What makes a better minibinder for a cytochrome c family protein?

The target is a cytochrome c family protein from Gemmatimonadaceae, possibly one domain of it: MRTTLALLLLVAAPLHAQHHHADTAFASMQARGKTAMGVDQYASSHRFDTLADGGRIALVSGRDDSAAVAAIRTHFRTIAAAFARGDFATPGFVHDGPVPGTRVMAEKRSAITYEARDLPRGGELRIRTGDPEARKAIAEFLAFQRREHRSGGRRDD
The starting binder, an 86-residue minibinder and our first "current lead": MEPKYPFRLQLSFGLDRRTLFVQLGPFLFIVKFSKEETEEARRLYRKVREAAEAIASAPTLEEGIEELERLIRGKEVEPIPFEMAI

Here is the predicted structure of the unmutated complex.
């Protein structure tokens, strides 16, 4: 069953090299769909740190699971690119509604940088700005995310 | 016995009209289209909506994912546990 699915995806058109990476992560998530434990552990690993020059979001897997780590790293690269464009649809979908700070972060996007970085067993998104209104909006966003994900994270790194 | 819809299925378009969000149970699938593919994105959204009952009521999560994968095959997809997504 899983071999057939993977083989079909590998035959996809060349323009879809990213589909190979997505397909690999997809197959891994199908396997984990048989085990709910991995999902709960991922949720408990979030950190949302407000910093003097912006902030940091970190997520690490609770297991040595290379597919989970790849999914985390891919996600941070995806949201780094989206946020840089002023696109906060992902958090809007995940949190089922308006997300505090994202309007100003979108308006001020030329003054904000987003950098995805790898961590052991996961990744982080580093957010930097020199704009005081952007910094305030980022702090509001991170505080909301801490509450929604019931996770740690403090100002100061 | 399981409910008629044992897995949550939720769909939405992104603001760029080229990103489809599909939640199926504990997973989020973010499907991305090039700027030339706006109509393909709308078509896929409709197809997933039309297949929603079959996907959400599949006997196992794996079978629901297989049905969804068949629809989104060939697209750039980021699958991620829903609880991990930012």
């Amino acid at each position: 069953m899983r071999t057939t699915l993977a083989l079909l995806l590998l035959v996809a058109a060349p323009l879809h090299a990213q589909h190979h990476h997505a397909d690999t992560a997809f197959a891994s998530m199908q396997a984990r769909g048989k085990t709910a434990m991995g999902v709960d552990q991922y949720a408990s690993s979030h950190r949302f740190d407000t910093l003097a020059d912006g902030g940091r979001i970190a997520l690490v897997s609770g297991r040595d699971d290379s597919a989970a780590v790849a999914a985390i790293r891919t996600h941070f690269r995806t949201i780094a690119a989206a946020f840089a464009r002023g696109d906060f649809a992902t958090p809007g979908f995940v949190h089922d509604g308006p997300v505090p700070g994202t309007r100003v972060m979108a308006e001020k996007r030329s003054a904000i940088t987003y950098e995805a970085r790898d961590l052991p067993r996961g990744g982080e998104l580093r957010i930097r700005t020199g704009d005081p209104e952007a910094r305030k909006a980022i702090a509001e966003f991170l505080a909301f995310q801490r509450r929604e994900h019931r996770s740690g994270g403090r100002r100061d790194d | 016995m399981e409910p008629k819809y044992p897995f949550r299925l939720q769909l939405s378009f992104g603001l760029d009209r080229r990103t489809l969000f599909v939640q199926l149970g504990p997973f989020l699938f973010i499907v991305k289209f090039s700027k030339e593919e706006t109509e393909e994105a709308r078509r896929l959204y409709r197809k997933v909506r039309e297949a929603a009952e079959a996907i959400a009521s599949a006997p196992t999560l794996e079978e629901g994912i297989e049905e969804l994968e068949r629809l989104i095959r060939g697209k750039e997809v980021e699958p991620i546990p829903f609880e991990m997504a930012i």

The site on the target is built mostly from helices, with a few strand and loop residues at its edge. One patch is greasy and aromatic, including the target's Phe26, Met29, Phe93 and Val94. Another is a pocket lined by its Phe48, Ile57, Leu59, Ile72 and Ile79, with His46 and His75 close by. Charged residues, among them Arg85, Asp87 and Asp96, sit around these patches.

All the structures here are computer models, and every change in binding is a prediction made from them, not a laboratory measurement. Each mutant is built on the current lead and compared with it.

Does Lys32Leu improve binding, or is it a liability? Lys32 lies on the binder's third strand, where it makes only slight contact with the target's Thr78. It's predicted to be a serious liability, and the lead stays as it was. The model no longer places the binder with confidence. The swap trades a charged side chain for a greasy one beside a polar threonine, which may be part of the problem, but so slight a contact doesn't explain so large a drop.

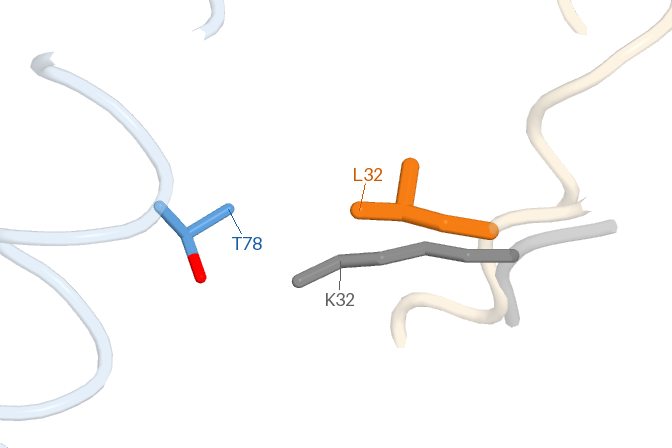
Lys32Leu laid onto the earlier pose, near the target's Thr78; old side chain gray, new one orange, target residues blue. These views use one predicted model apiece and draw its polar contacts as dashes; a bond that most other predictions lack is treated as absent in the text.

Is the Val77Pro mutant predicted to be the better binder here? Val77 is on the binder's fourth strand and just grazes the target's Ala22. No, it's predicted to be far worse, so valine stays. Again no reliable placement emerges. Proline has no backbone N-H to offer a neighbouring strand, so the swap probably disturbs the binder's own fold more than any contact with the target.

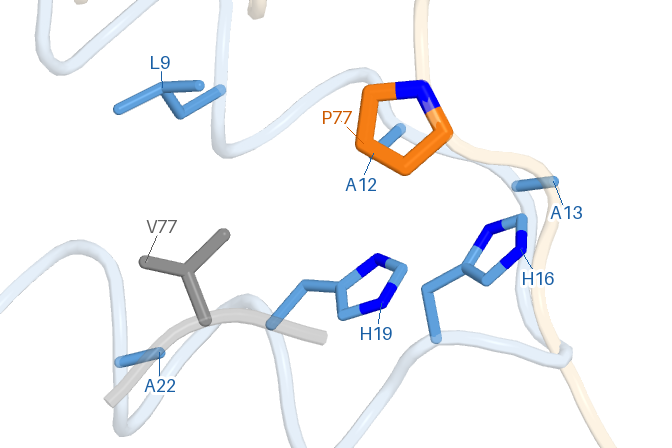
Val77Pro laid onto the earlier pose, with the target's Leu9, Ala12, Ala13, His16, His19 and Ala22.

My supervisor asked me to check this, so I would be grateful for your help: is the Glu62Tyr/Ala85Asp version a better binder than the current lead? Glu62, on the binder's second helix, forms a salt bridge with the target's Lys34. Ala85, in the tail loop, lightly touches the target's His75, Val94 and His149. No, it's predicted to be a much poorer binder, and neither swap is kept. The model can't settle on a placement. Tyrosine can't replace glutamate's negative charge opposite Lys34, which may contribute, though the two swaps can't be separated.

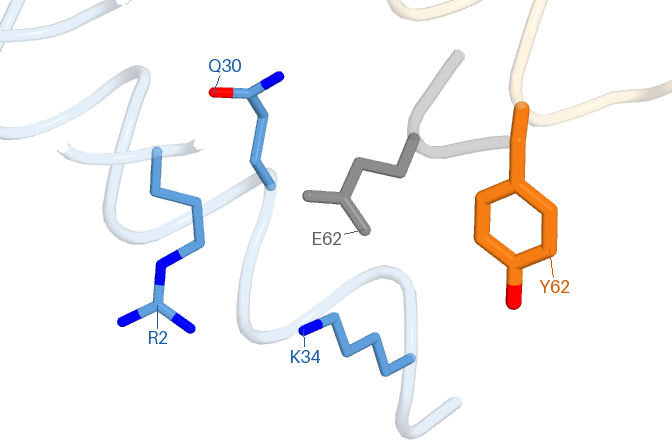
Glu62Tyr laid onto the earlier pose, with the target's Arg2, Gln30 and Lys34.

In which direction does Val77Met/Ile80Tyr push binding? Both residues are on the fourth strand: Val77 brushes the target's Ala22, and Ile80 rests against the target's His75. Downward, and steeply, by prediction; the lead is unchanged. With no trustworthy pose there are no new contacts to read. Both new side chains are larger than the old ones, so crowding is a fair guess, but either swap could be to blame.

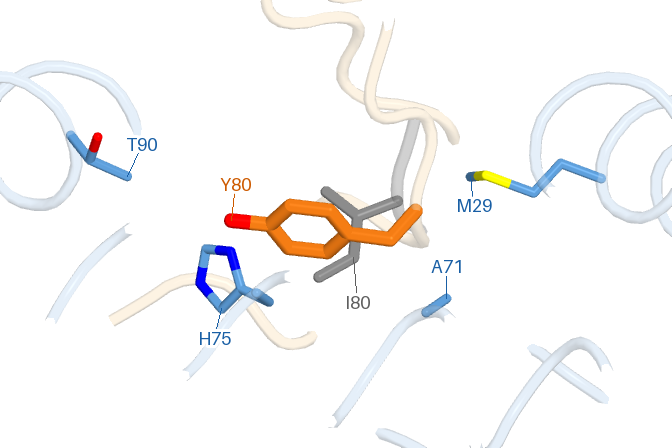
Ile80Tyr laid onto the earlier pose, with the target's Met29, Ala71, His75 and Thr90.

Does Gly14Ser/Arg46Glu make this binder stickier to the target? Gly14, in a loop, only skims the target's Ala89, while Arg46, on the first helix, has no steady contact with the target. Yes, it's predicted to be stickier, and both swaps join the current lead. Ser14 still only skims Ala89, and Glu46 touches nothing on the target. The binder shifts, and its Pro81 and Glu83 even lose their packing on the target's Tyr42 and Val39. The contacts don't explain this gain, and neither swap can claim it.

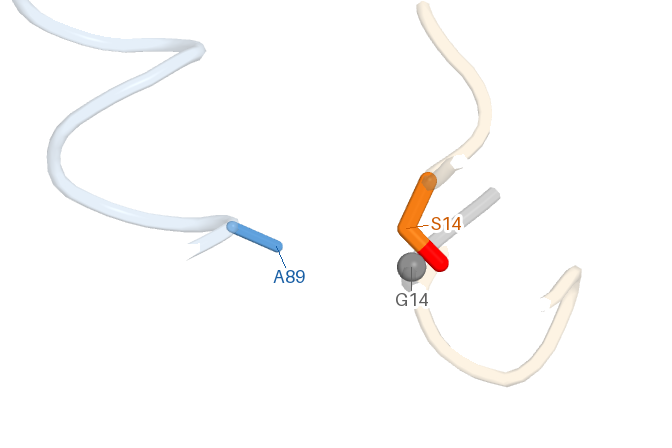
Gly14Ser beside the target's Ala89.

For binding to the target, is the Phe29Ser/Ile65Tyr mutant an upgrade or a downgrade? Phe29, on the third strand, packs against the target's Phe26. Ile65, on the second helix, packs against Phe26 and Gln30. A downgrade, by prediction, so both swaps are dropped. Ser29 merely brushes Phe26, and Tyr65 keeps Gln30 but loses Phe26. Elsewhere, the binder's Glu83 regains Val39, while its Glu78 loses a hydrogen bond to Thr78. Weaker greasy contact around Phe26 is the likely reason, with the blame shared.

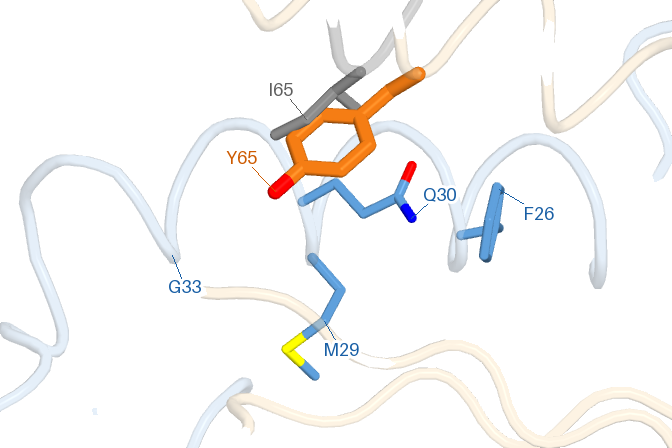
Ile65Tyr with the target's Phe26, Met29, Gln30 and Gly33.

Does Phe21Trp/Lys75Glu improve binding, or is it a liability? Phe21, on the second strand, packs on the target's Ala89, Thr90 and Phe93. Lys75, in a loop, has no steady target contact. It's a severe liability in the prediction, and the lead keeps both old residues. No dependable pose comes back. Tryptophan is bigger than phenylalanine and may not fit this spot, but the charge reversal at 75 came along with it.

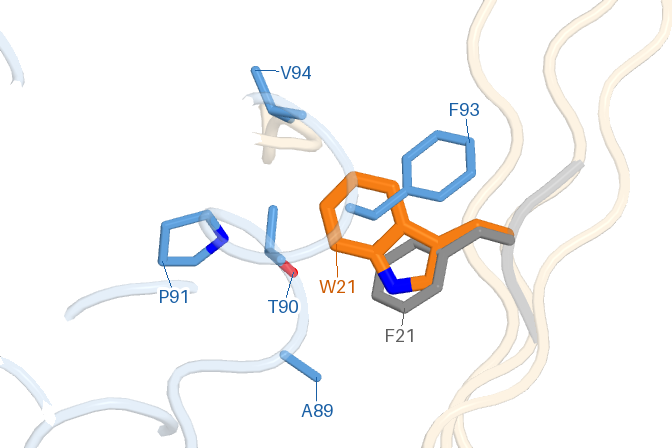
Phe21Trp laid onto the earlier pose, with the target's Ala89, Thr90, Pro91, Phe93 and Val94.

Is the Leu9Phe/Gln10Arg mutant predicted to be the better binder here? Both positions are on the first strand. Leu9 has no steady target contact, and Gln10 packs on the target's Phe93. Yes, it's predicted to be better, and both swaps are carried forward. Phe9 still makes no steady contact. Arg10 keeps Phe93, adds a side-chain hydrogen bond to that residue's backbone, and forms a salt bridge with the target's Asp96. Opposite charges meeting there probably help, although Phe9 could also contribute.

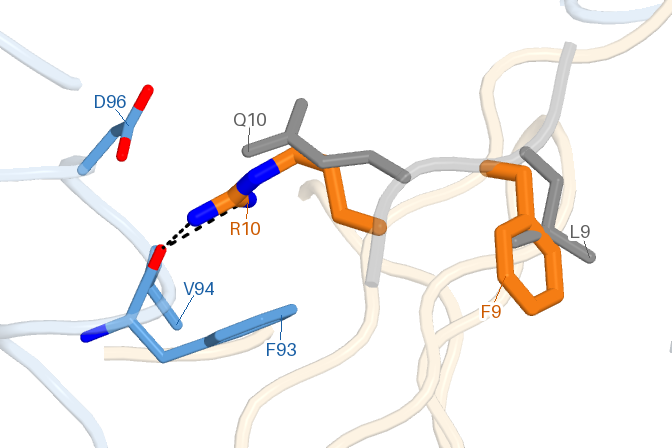
Leu9Phe and Gln10Arg with the target's Phe93, Val94 and Asp96.

My supervisor asked me to check this too, so I would be grateful for your help: is the Ile80Glu/Met84Leu version a better binder than the current lead? Ile80 packs on the target's His75. Met84, in the tail loop, packs on the target's Leu59 and Ile72, and its backbone hydrogen-bonds to His46. No, it's predicted to be a far poorer binder, and the lead stands. Glu80 does gain a hydrogen bond to His75, but Leu84 keeps only Leu59. The binder also moves, and its Phe29 comes off the target's Phe26. Lost greasy packing probably outweighs the new polar contact, with neither swap singled out.

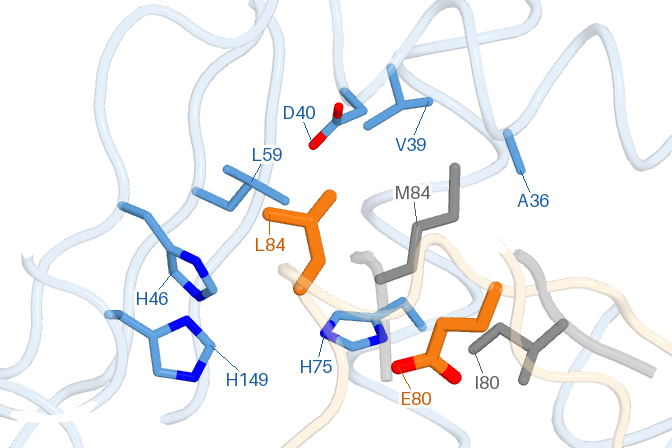
Ile80Glu and Met84Leu with the target's Ala36, Val39, Asp40, His46, Leu59, His75 and His149.

In which direction does Arg10Glu/Glu78Tyr push binding? Arg10 has the Phe93 and Asp96 contacts just described. Glu78, on the fourth strand, packs on the target's Thr74, His75 and Thr78 and hydrogen-bonds to the last two. Sharply downward, by prediction, so arginine and glutamate remain. Glu10 scarcely meets Phe93, and Tyr78 keeps the two threonines but loses His75 and both hydrogen bonds. A negative side chain can't pair with Asp96, which likely hurts, but the swap at 78 has its own losses.

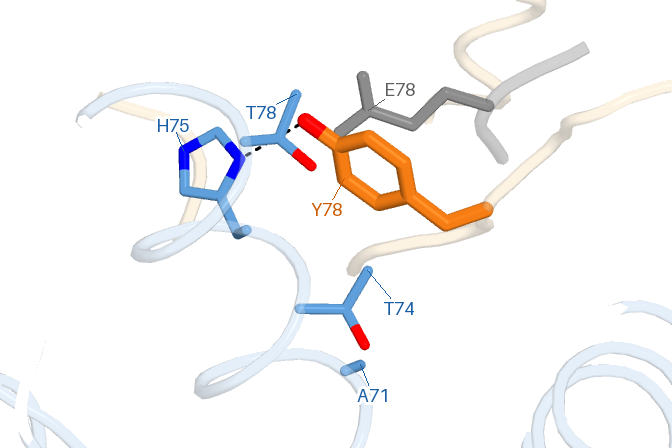
Glu78Tyr with the target's Ala71, Thr74, His75 and Thr78.

Does Arg10Tyr/Ile65Arg make this binder stickier to the target? Arg10 still bonds to Phe93 and Asp96, and Ile65 packs on the target's Phe26 and Gln30. No, it's predicted to be far less sticky, and neither swap survives. Tyr10 packs on Met29 and Phe93 without the salt bridge, and Arg65 finds no steady partner. The binder's Gln23, Phe27 and Phe29 also lose target contacts as it shifts. Losing the charge pair at 10 and the greasy contact at 65 may both matter.

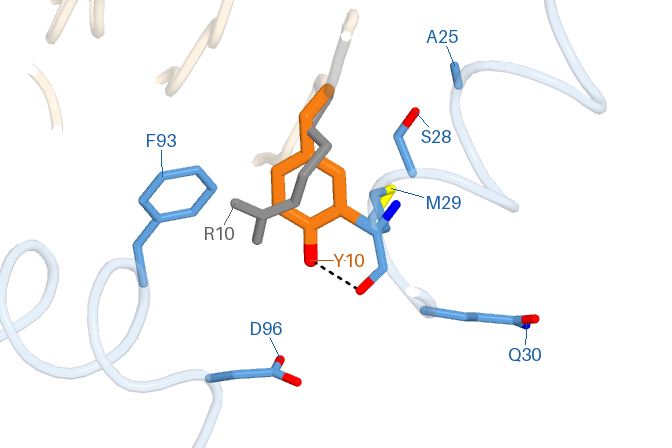
Arg10Tyr, with the old binder laid onto the new pose, and the target's Ala25, Ser28, Met29, Gln30, Phe93 and Asp96.

For binding to the target, is the Phe29Leu mutant an upgrade or a downgrade? Phe29 packs on the target's Phe26, and this time nothing else changes. A downgrade, and a large one by prediction; phenylalanine stays. Leu29 loses Phe26 and just touches Met29. The shifted binder gains a salt bridge from its Arg17 to the target's Asp87, but that doesn't rescue it. Leucine is greasy too, so the missing aromatic ring is the likely difference.

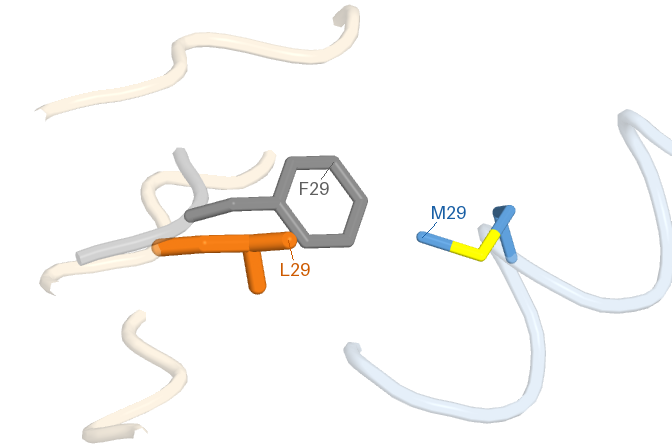
Phe29Leu, with the old binder laid onto the new pose, beside the target's Met29.

Does Glu69Ala improve binding, or is it a liability? Glu69, on the second helix, packs on the target's Phe26. Neither; it's predicted to be neutral, and the lead keeps its glutamate. Ala69 still packs on Phe26 and adds Leu8. The glutamate's charge has no partner on the target here, which may be why losing it costs so little.

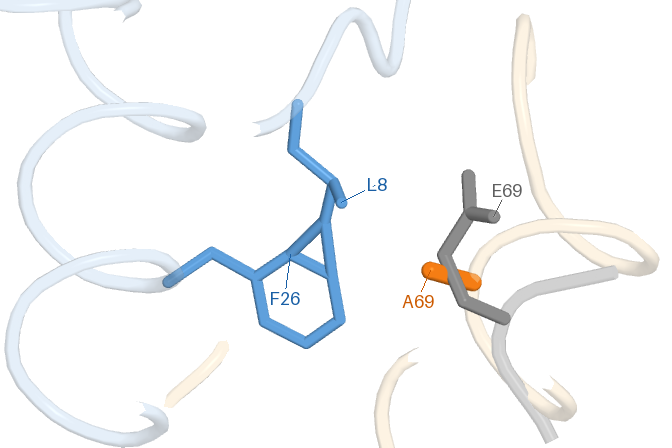
Glu69Ala with the target's Leu8 and Phe26.

Is the Phe21Leu mutant predicted to be the better binder here? Phe21 packs on the target's Ala89, Thr90 and Phe93. Yes, it's predicted to be better, and Leu21 enters the current lead. The smaller leucine holds all three contacts. The binder shifts, and nearby its Asp16 forms a salt bridge with the target's Arg85 while its Thr19 hydrogen-bonds to Asp87. A few contacts on the second helix are lost. These new polar links may account for the gain.

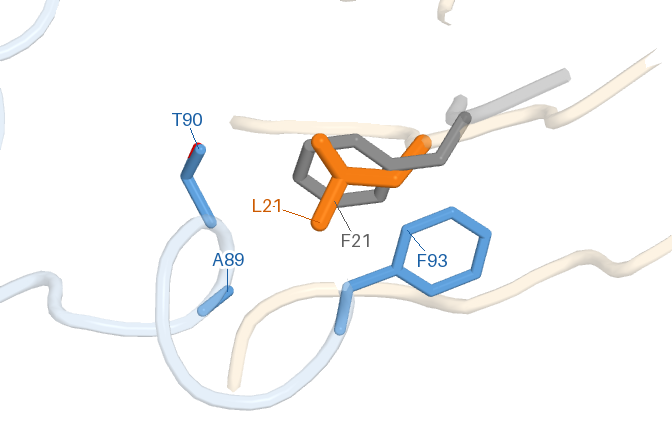
Phe21Leu with the target's Ala89, Thr90 and Phe93.

My supervisor has one more for me to check, so I would be grateful for your help: is the Phe82Tyr/Ile86Glu version a better binder than the current lead? Phe82, in the tail loop, packs on the target's Phe93 and Val94. Ile86, at the binder's very end, packs on Phe48, Ile57, His75, Phe76 and Ile79, with backbone hydrogen bonds to His75, His95 and Gln145. No, it's predicted to be a poorer binder, and the lead holds. Tyr82 hydrogen-bonds to Val94's backbone but loses Phe93. Glu86 bonds to His46 and Gln145, yet keeps only Phe48 and Ile79 of its packing. A charged side chain probably suits this greasy pocket badly, though Tyr82 may share the cost.

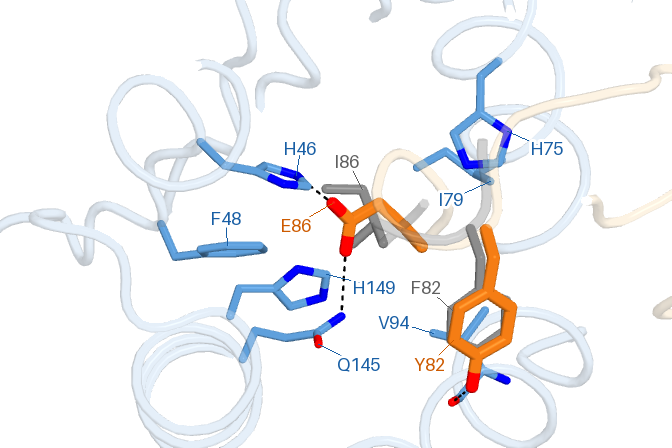
Phe82Tyr and Ile86Glu with the target's His46, Phe48, His75, Ile79, Val94, Gln145 and His149.

In which direction does Ser14Asn/Met84Phe push binding? Ser14 lightly touches the target's Asp87 and Ala89. Met84 packs on Tyr42, Leu59, Ala71 and Ile72, and its backbone hydrogen-bonds to His46. Downward again, and far, by prediction; both old residues stay. Asn14 has no steady contact. Phe84 keeps Ala71 and Ile72, loses Tyr42 and Leu59, and its backbone bonds to His75 instead. The salt bridge between the binder's Asp16 and Arg85 also goes. Phenylalanine's bulky ring may fit less well than methionine's slim chain, but position 14 changed too.

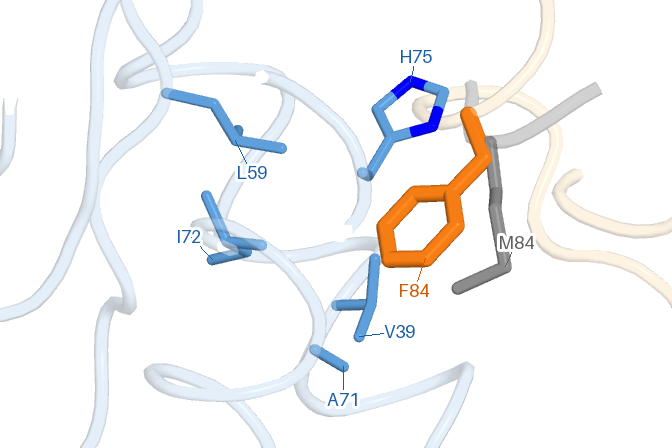
Met84Phe, with the old binder laid onto the new pose, and the target's Val39, Leu59, Ala71, Ile72 and His75.

Does Leu21Trp/Glu66Trp make this binder stickier to the target? Leu21 packs on the target's Ala89, Thr90 and Phe93, and Glu66, on the second helix, skims Phe26. No, it's predicted to be much less sticky, so neither tryptophan is kept. Yet Trp21 holds all three contacts and adds a hydrogen bond to Thr90, and Trp66 packs on Phe26. The shifted binder does lose the Asp16 to Arg85 salt bridge. Two bulky side chains may force that move, but the local contacts alone wouldn't suggest so large a fall.

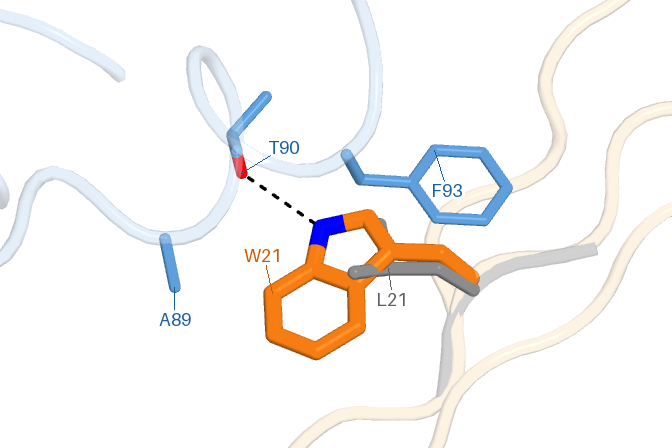
Leu21Trp, with the old binder laid onto the new pose, and the target's Ala89, Thr90 and Phe93.

For binding to the target, is the Phe82Gln/Ala85Met mutant an upgrade or a downgrade? Phe82 packs on the target's Phe93 and Val94, while Ala85 lightly touches His46, His75, Val94 and His149. A downgrade, and a steep one by prediction; the lead is untouched. Gln82 leaves the greasy patch and only grazes Arg155. Met85 packs on Val94, and its backbone hydrogen-bonds to His149. The binder's Arg17 now pairs with Asp87, but Asp16 loses Arg85. Polar glutamine is a poor stand-in for an aromatic ring here, though Met85 can't be cleared.

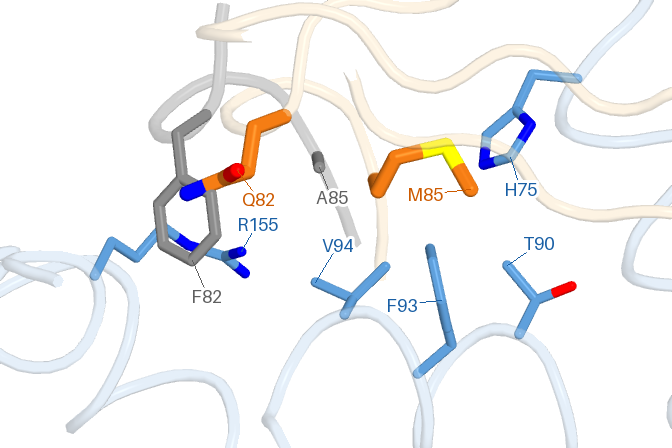
Phe82Gln and Ala85Met with the target's His75, Thr90, Phe93, Val94 and Arg155.

The best design overall is therefore the lead carrying Leu9Phe, Gln10Arg, Gly14Ser, Phe21Leu and Arg46Glu, predicted to bind far better than the starting binder: MEPKYPFRFRLSFSLDRRTLLVQLGPFLFIVKFSKEETEEARRLYEKVREAAEAIASAPTLEEGIEELERLIRGKEVEPIPFEMAI

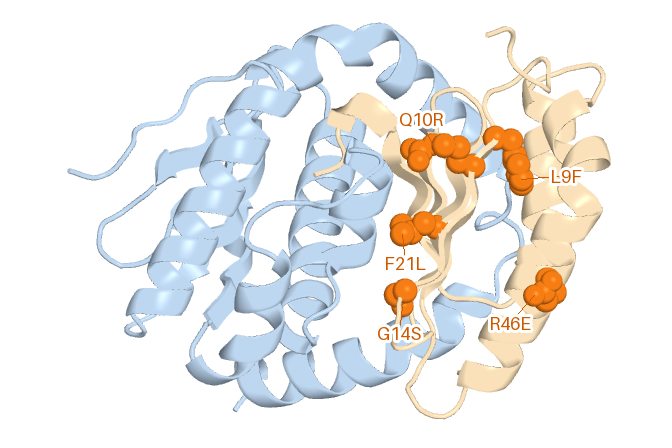
The whole final complex, target pale blue and binder pale orange, with side chains that differ from the start as orange spheres.

What does this target want from a binder? The predictions favor a greasy tail: Ile86 in the pocket around the target's Phe48, Ile57 and Ile79, Met84 against Leu59 and Ile72, and Phe82 on Phe93 and Val94. Every swap tried at these three positions lost ground, though always alongside another. Beside them, Ile80 on His75 and Glu78, which hydrogen-bonds to His75 and Thr78, also look worth keeping, with the same caution.

On the first two strands, the predictions favor a positive side chain at 10, facing Asp96, and a mid-sized greasy one at 21. Leucine beat phenylalanine there on its own, while tryptophan failed in both of its pairings. On the third strand, keep Lys32, which hydrogen-bonds to Thr78 in the final model, and Phe29. Each was tested alone and its replacement fell far behind, although Phe29 has no steady target contact in the final model.

Avoid proline at 77, negative charge at 10, and acidic or polar side chains where the tail meets greasy surface. Position 69 is more forgiving. And treat a new hydrogen bond with care: several losing mutants gained one while giving up packing or a salt bridge elsewhere.